# Side-chain swaps in a minibinder against a POTRA domain protein

The target was a POTRA domain-containing protein from Planctomycetota, possibly a single domain of a longer chain. Its site comprised an exposed β-strand edge, a neighbouring helix and nearby loops.

Target sequence: MYENNLTQKISDAYGGIVLIKKVDSIKRIFPNKLNIKLVLRKPTAVVKSGRNAYLVDDDGILLPKEYYILPNEEYDSPYIQNNRPARLPLYGSEWNDKGVKAGIELIKFLRTNNVHNIFKILAVDVSNVCKKRTTGKSDIILWTENNTQIRWGCSPLCNEPNELSDEEKLQNLLSIAKSEGTNLKRMDYVDVRWKKPLGKRWAKADGINEIKEDR

Starting minibinder, 67 residues: MKTFSRKFKYEALPGGEVEIEVEVEVDNYWVDVQLVMDKEDFNIMGKENARRDLEEIAEIVMKENNQ

This is the structural model for those sequences.
């Protein structure tokens, strides 16, 4: 019996409660034992769209919610906001949405660098990833708990000439934080996409000057 | 009708993981299913859910081997 065939039969019969990522090994132990080692899919992110919340793994596979309940919103991860996702797949199938895929990759980057905790990021908004609206709008927006936009730009899945790498964008964000603090609560938005970071303070920030642009 | 048994165990591993194992035996044929997961994920899933899931996997494999 092929490992993939067994994996598929388990997934089909079990109705998605146990979503096998792969069969790691099958060993026949003489005389009468079969040993199977499995790797299950691990939830990576919650995708929110309207009133609905969906669970995905690292590969963008849609997982049933009752499979494993992620910790509440205090769990150490932002959620993916996608108001215009591609059609929902069946459980155990890949969600073929460039926004969802981009959001998963960015969440991995943010968690690896602890950016989400440093800047109190609640959401990775991918609603505009690879959509027709291109005039000055950021494809990806990070939202902080203070409702500040961090305009992050294109994911690696979408080309934008002259956009910085994720690492360079992080350096821009850290540079802004030196003057504004990491909670960014005085900022309406910051834009980290380009060599010269930009930002705008809330009008109620006591008339404090906008972040100076440097050409 | 032959002997039927189910065994479940779990063991904490170094590095914050848990190894979960279910053995199912019917008529002197054994299926042993093993899974390693982070301890935090195991605490969320719960040992009874993990047992049930792995037992069902073992039974599916038993069913396939009899066909």
């Amino acid at each position: 019996m092929y490992e993939n065939n067994l994996t598929q039969k388990i997934s089909d019969a079990y109705g998605g409660i146990v979503l096998i990522k792969k069969v790691d090994s099958i060993k026949r132990i003489f005389p009468n034992k079969l040993n199977i080692k499995l790797v299950l899919r691990k939830p990576t992110a919650v995708v929110k769209s309207g009133r609905n919340a969906y669970l995905v793994d690292d590969d963008g596979i849609l997982l049933p919610k009752e499979y494993y309940i992620l910790p509440n919103e205090e769990y150490d991860s932002p959620y993916i906001q996608n108001n215009r996702p591609a059609r929902l797949p069946l459980y155990g199938s890949e969600w073929n949405d460039k926004g969802v895929k981009a959001g998963i990759e960015l969440i991995k980057f943010l968690r690896t660098n602890n950016v989400h905790n440093i800047f109190k990021i609640l959401a990775v908004d991918v609603s505009n990833v690879c959509k027709k609206r291109t005039t000055g709008k950021s494809d990806i927006i990070l939202w902080t708990e203070n409702n500040t936009q961090i305009r992050w730009g294109c994911s690696p899945l979408c080309n934008e000439p002259n956009e910085l790498s994720d690492e360079e964008k992080l350096q821009n964000l850290l540079s802004i934080a030196k003057s504004e603090g990491t909670n960014l609560k005085r900022m309406d938005y910051v834009d980290v996409r380009w060599k010269k970071p930009l930002g705008k303070r809330w009008a109620k920030a006591d008339g404090i000057n906008e972040i100076k642009e440097d050409r | 009708m032959k002997t039927f048994s189910r065994k479940f165990k779990y063991e904490a591993l170094p590095g914050g993981e848990v190894e979960i194992e279910v053995e199912v035996e019917v008529d002197n044929y054994w299926v042993d299913v093993q899974l390693v997961m982070d301890k935090e994920d195991f605490n969320i899933m719960g040992k009874e859910n993990a047992r049930r899931d792995l037992e069902e996997i073992a039974e599916i494999v038993m069913k396939e081997n009899n066909q």

At the start, binder strand 3 paired with the target backbone from N32 to L38. Binder helix 2 lay along the target helix carrying L6, I10 and Y14, while binder helix 1 reached target K42, Y68 and I69.

All structures and effects on binding were computed by a model, not measured. Each trial was built on the best design so far, the incumbent, and compared with it. Swaps always refer to binder residues.

## Trial 1: E56D

E56, on binder helix 2, lay against target Y14 and hydrogen-bonded to it. Shortening it to aspartate left predicted binding essentially unchanged, and the starting design stayed. D56 still touched Y14 without the hydrogen bond, suggesting that the bond contributed little.

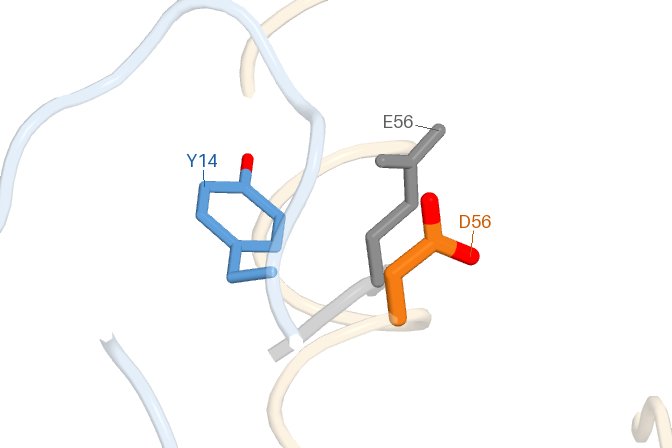
E56D beside target Y14, with the old side chain in gray, the new one in orange and the target in blue. Dashes in these pictures mark polar contacts in a single prediction; the discussion ignores those that don't recur across predictions.

## Trial 2: E56L

Leucine next replaced the same glutamate beside target Y14. Predicted affinity was again about the same, and the swap was not kept. The model could not place this variant reliably, so whether leucine could use the tyrosine ring remained unclear.

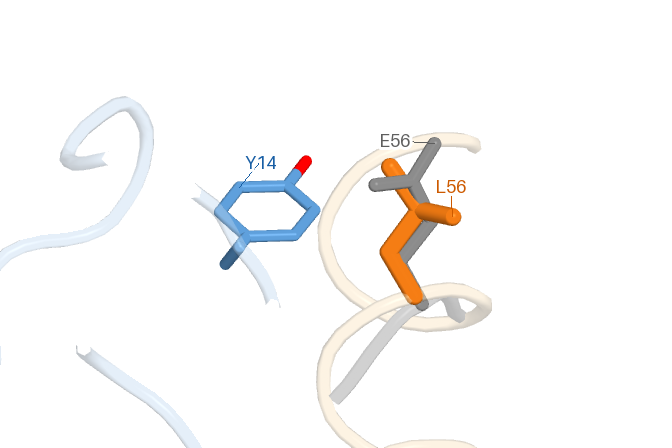
E56L near target Y14, with the variant overlaid on the incumbent's pose.

## Trial 3: Q34E/I44E/M45L/D53L

Binder Q34 paired with the target strand and touched its K37, while I44, M45 and D53 met target I69, Y68 and Y14, respectively. The combined swaps had a roughly neutral predicted effect and were set aside. No dependable pose emerged, and helpful and harmful changes could have masked each other.

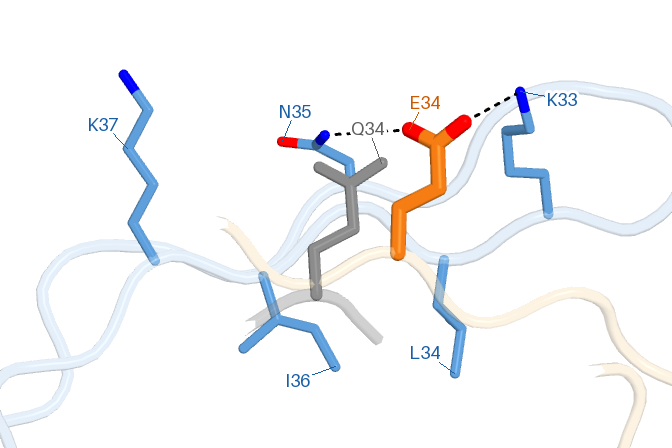
Q34E with target residues K33 through K37.

## Trial 4: Y29L/W30M/E40R/D53L

On binder strand 3, Y29 rested on target N32 and W30 on target K33. Binder E40 had no steady partner, and D53 hydrogen-bonded to target Y14. Predicted binding was greatly improved, and this variant became the incumbent.

L53 settled among target L19, L40 and Y67, and R40 hydrogen-bonded to the backbone of target Y75. M30 preserved the strand pairing, while L29 only grazed target N32. Binder M45 and E56 also gained contact with target Y67, although I57 and I60 left target I10. Leucine plausibly suited its hydrophobic surroundings better than aspartate could, but this trial alone could not assign credit.

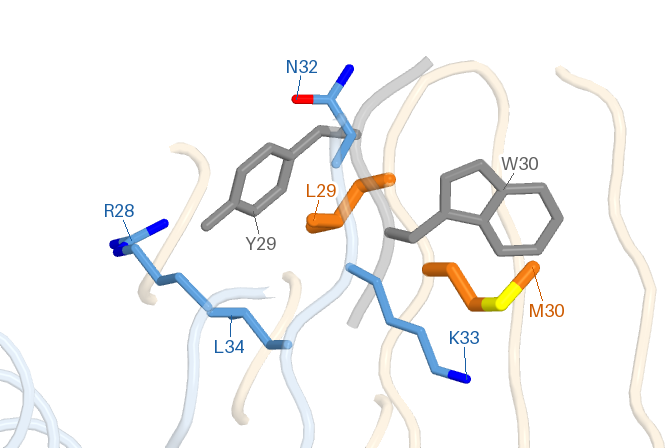
W30M and Y29L with target R28, N32, K33 and L34.

## Trial 5: R40A/N49L

Binder R40 and N49 hydrogen-bonded to the target backbone at Y75 and Y67, respectively. Replacing both gave a much poorer predicted binder, which was dropped. Its pose was uncertain, but neither new side chain can donate a hydrogen bond, so the loss of these anchors was a reasonable explanation.

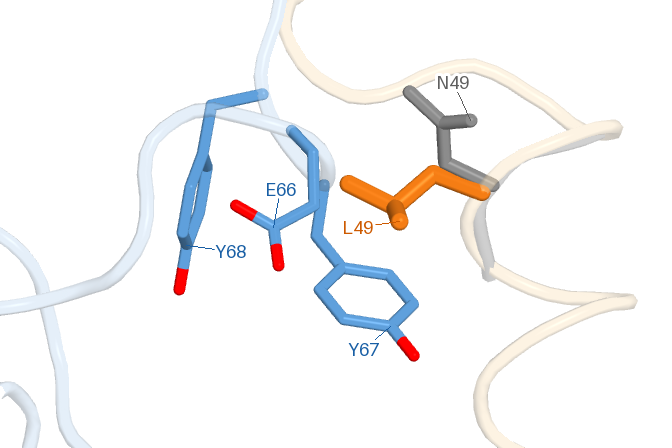
N49L overlaid on the incumbent's pose, near target E66, Y67 and Y68.

## Trial 6: V33K/E56F

V33, on binder strand 3, sat against target L38, and E56 now hydrogen-bonded to target Y67. The predicted effect was strongly negative, so the incumbent stood. The model found no convincing placement. A lysine charge facing hydrophobic target residues was a likely cost, though E56F may have contributed.

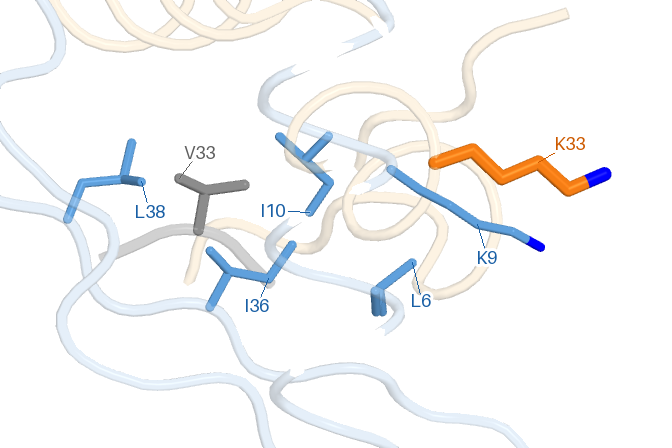
V33K overlaid on the incumbent's pose, with target L6, K9, I10, I36 and L38.

## Trial 7: E23I/N65V

E23, on binder strand 2, formed a salt bridge with target K33, while N65, near the end of helix 2, only brushed target R28 and L34. Predicted affinity was higher, and both swaps were carried forward.

I23 had no steady contact, but V65 met target L6. Binder V31 also closed against target L34 and I36, and V33 against I36, while hydrogen bonds to target N35 disappeared. Added hydrophobic contact may have outweighed the polar losses, though the swaps were never separated.

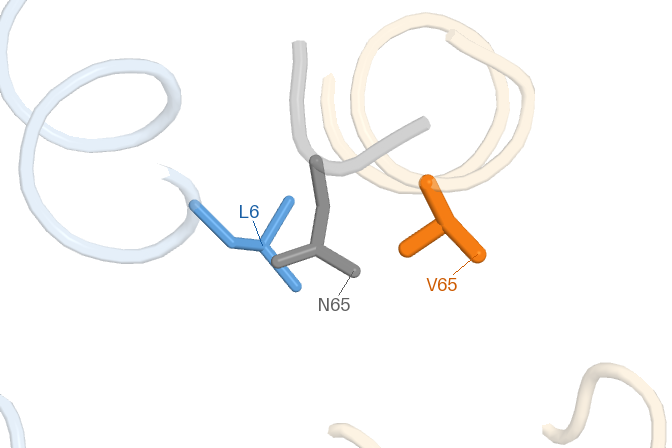
N65V beside target L6, with the earlier binder overlaid on the new pose.

## Trial 8: L53S

Binder L53 nestled among target L19, L40 and Y67. With serine there, the design was far less likely to bind, by the model, and leucine was retained. S53 made only glancing contact with target L19 and Y67 and no longer reached L40. This single swap showed that the position mattered, probably because a small polar side chain left the hydrophobic patch uncovered.

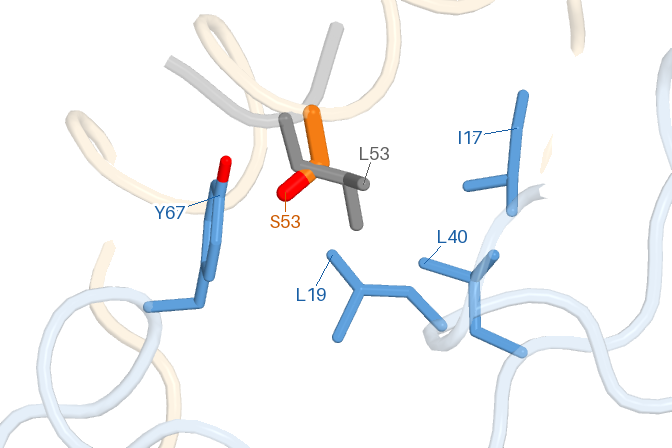
L53S with target I17, L19, L40 and Y67.

## Trial 9: D41W/I60V

Binder D41 formed a salt bridge with target K42 and touched P43, while I60 lay against target A13, Y14 and I17. Predicted binding was reduced, and neither swap was kept. The binder adopted a different pose in which neither new residue had a steady partner. Losing the charge pair, shortening the helix contact, or both could have been responsible.

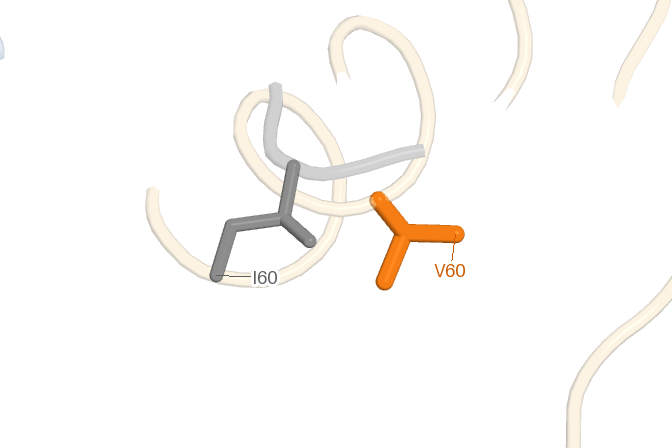
I60V with the earlier binder overlaid on the new pose and no target residue close enough to draw.

## Trial 10: R40M/M45Y

In the incumbent, R40 hydrogen-bonded to the backbone of target P43 and leaned on Y75, while M45 touched target Y68. Predicted affinity was much lower, and the pair was discarded. The binder shifted, leaving M40 against target P31 and Y45 skimming target K9. Helix 1 had apparently lost its usual hold, through either swap or both.

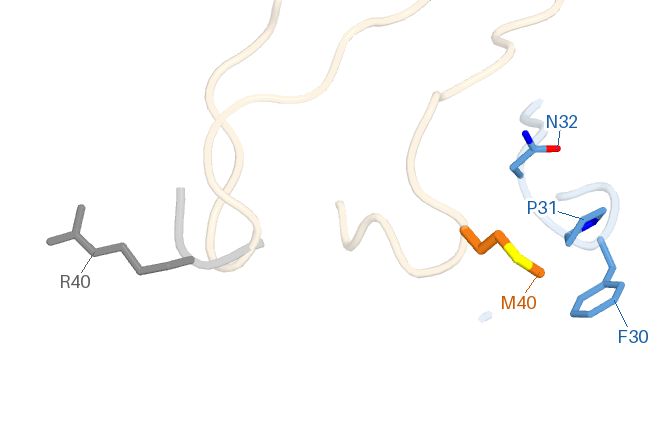
R40M near target F30, P31 and N32, with the earlier binder overlaid on the new pose.

## Trial 11: I44D/L53V

Binder I44 fitted among target Y68, E74 and Y75 and paired with the backbone of I69, while L53 covered target L19, L40 and Y67. This variant was a far poorer predicted binder and was not kept.

D44 retained the backbone pairing but lost the side-chain packing, whereas V53 kept leucine's partners. That pointed toward the aspartate, a charge placed beside aromatic rings and acidic target E74, although the smaller valine could also have been costly.

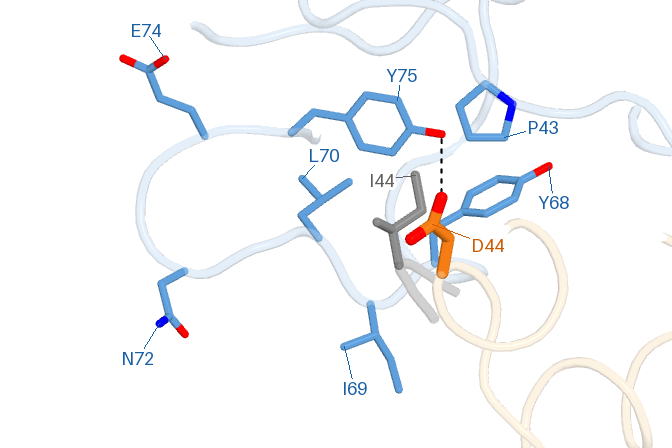
I44D among target P43, Y68, I69, E74 and Y75.

## Trial 12: N49Y

N49, on binder helix 2, touched target Y67 and hydrogen-bonded to its backbone. Tyrosine had a negative predicted effect, so asparagine stayed. Y49 contacted target L19 and Y67 but lacked the hydrogen bond, and the salt bridge from binder D38 to target K42 also went. The added bulk seemingly could not replace a well-placed amide.

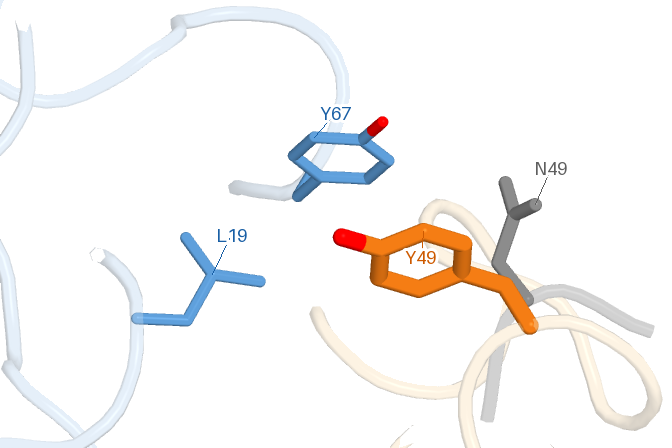
N49Y beside target L19 and Y67, with the earlier binder overlaid on the new pose.

## Trial 13: Q34E/L35M/I44W/V65I

Binder Q34 paired with target I36 and L38, and L35 touched target L38 and L40. Binder I44 sat among target Y68, E74 and Y75, and V65 on target L6. By the model, the variant was less likely to bind, and the incumbent remained.

The strand pairing changed register: E34 formed a salt bridge with target K33, and M35 paired with target L34. Neither W44 nor I65 held a steady contact. The shift probably cost the helices their packing, but no single swap could be blamed.

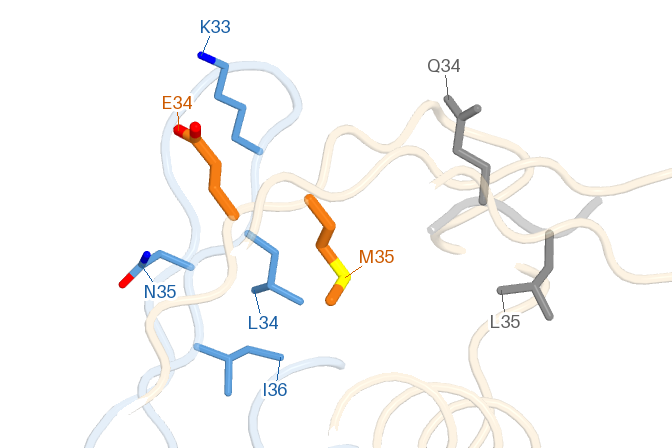
Q34E and L35M with target K33 through I36, the earlier binder overlaid on the new pose.

## Trial 14: V33F/D41Y

Binder V33 contacted target I36 and L38, and D41 paired with the charge of target K42. Predicted binding was sharply reduced, and both swaps were rejected. F33 touched only target I36. Y41 lay against target K42 and P43, but neither it nor binder D38 formed a salt bridge there. Lost charge pairing and a ring too bulky for the valine's place were both plausible causes.

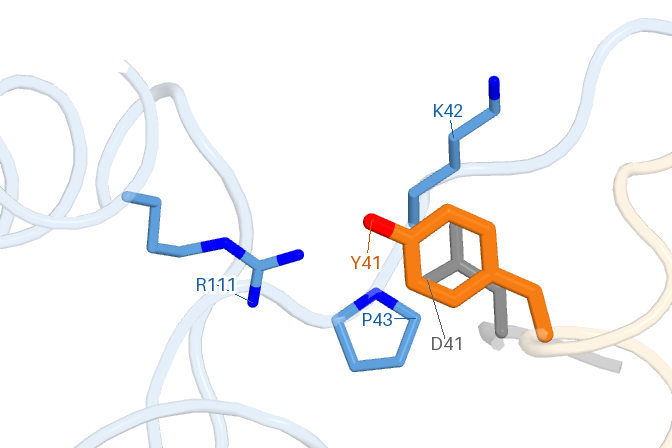
D41Y with target K42, P43 and R111.

## Trial 15: R40M/E64Y

Binder R40 engaged target P43 and Y75, while E64, on helix 2, rested against target K9 and I10. The predicted effect was large and negative, leaving the incumbent in place. The pose changed, and neither new residue kept a steady contact. The resemblance to trial 10 cast suspicion on R40M without clearing E64Y.

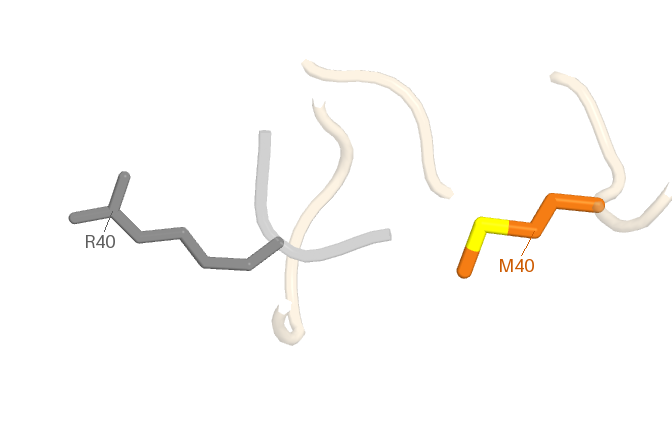
R40M with the earlier binder overlaid on the new pose and no target residue within drawing distance.

## Trial 16: R52N

R52, on binder helix 2, hydrogen-bonded to the backbone of target E66 and lay on Y67. Asparagine made a better predicted binder, which became the incumbent. N52 had no steady target contact, binder L53 lost touch with target L19, and binder R40 came close to the like charge of target K42. These contacts did not explain the gain.

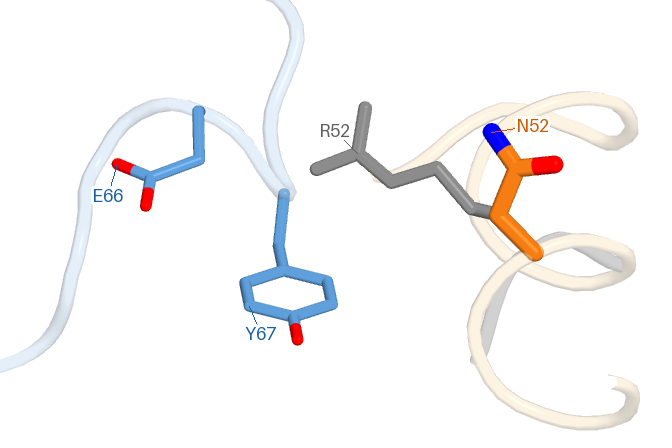
R52N with target E66 and Y67.

## Trial 17: R40V

Binder R40 now hydrogen-bonded to the target backbone at P43 and Y75 and rested on Y75, close to positively charged target K42 and R111. Predicted affinity was far lower with valine, and arginine was retained. The binder moved to another pose, with V40 against target P31. This isolated swap agreed with every earlier loss of R40, suggesting that its reach and hydrogen bonding outweighed any charge repulsion.

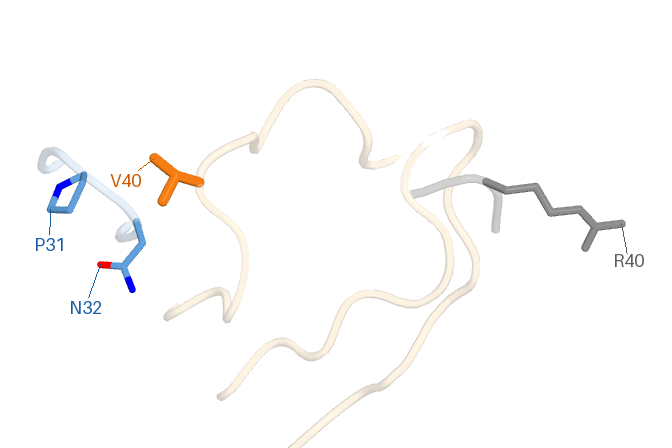
R40V near target P31 and N32, with the earlier binder overlaid on the new pose.

## The design carrying E23I/Y29L/W30M/E40R/R52N/D53L/N65V

The best design overall combined the swaps from trials 4, 7 and 16. It was a far better predicted binder than the start, and its interface was modelled with confidence.

Final sequence: MKTFSRKFKYEALPGGEVEIEVIVEVDNLMVDVQLVMDKRDFNIMGKENARNLLEEIAEIVMKEVNQ

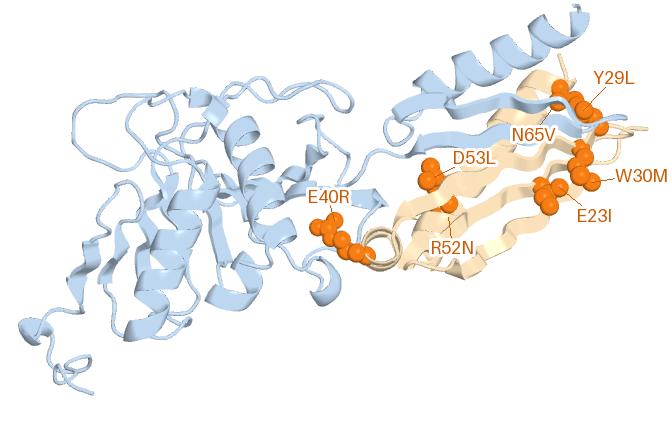
The whole final complex, with the target in pale blue, the binder in pale orange and side chains that differ from the start as orange spheres.

## What the predictions favored

The predictions favored a binder strand paired with the target's edge through positions 30, 32 and 34, with aliphatic V31, V33 and L35 covering target L34, I36, L38 and L40. On binder helix 2, single swaps supported a sizeable hydrophobic residue at 53 and a hydrogen-bonding asparagine at 49, both against target Y67. Asparagine was also preferred to arginine at 52, for no evident reason. Binder I57, I60 and V65 extended the hydrophobic surface along the target helix.

On binder helix 1, the clearest preference was for arginine at 40, reaching the target backbone. Combined swaps suggested keeping an acid at 41 opposite target K42, and isoleucine at 44 among the target's tyrosines.

The predictions argued against a small polar residue at binder position 53 and against giving up R40 or N49. Less certainly, because those swaps came in groups, they also disfavored charges or large rings at 33 and 44, and aromatic residues at 41.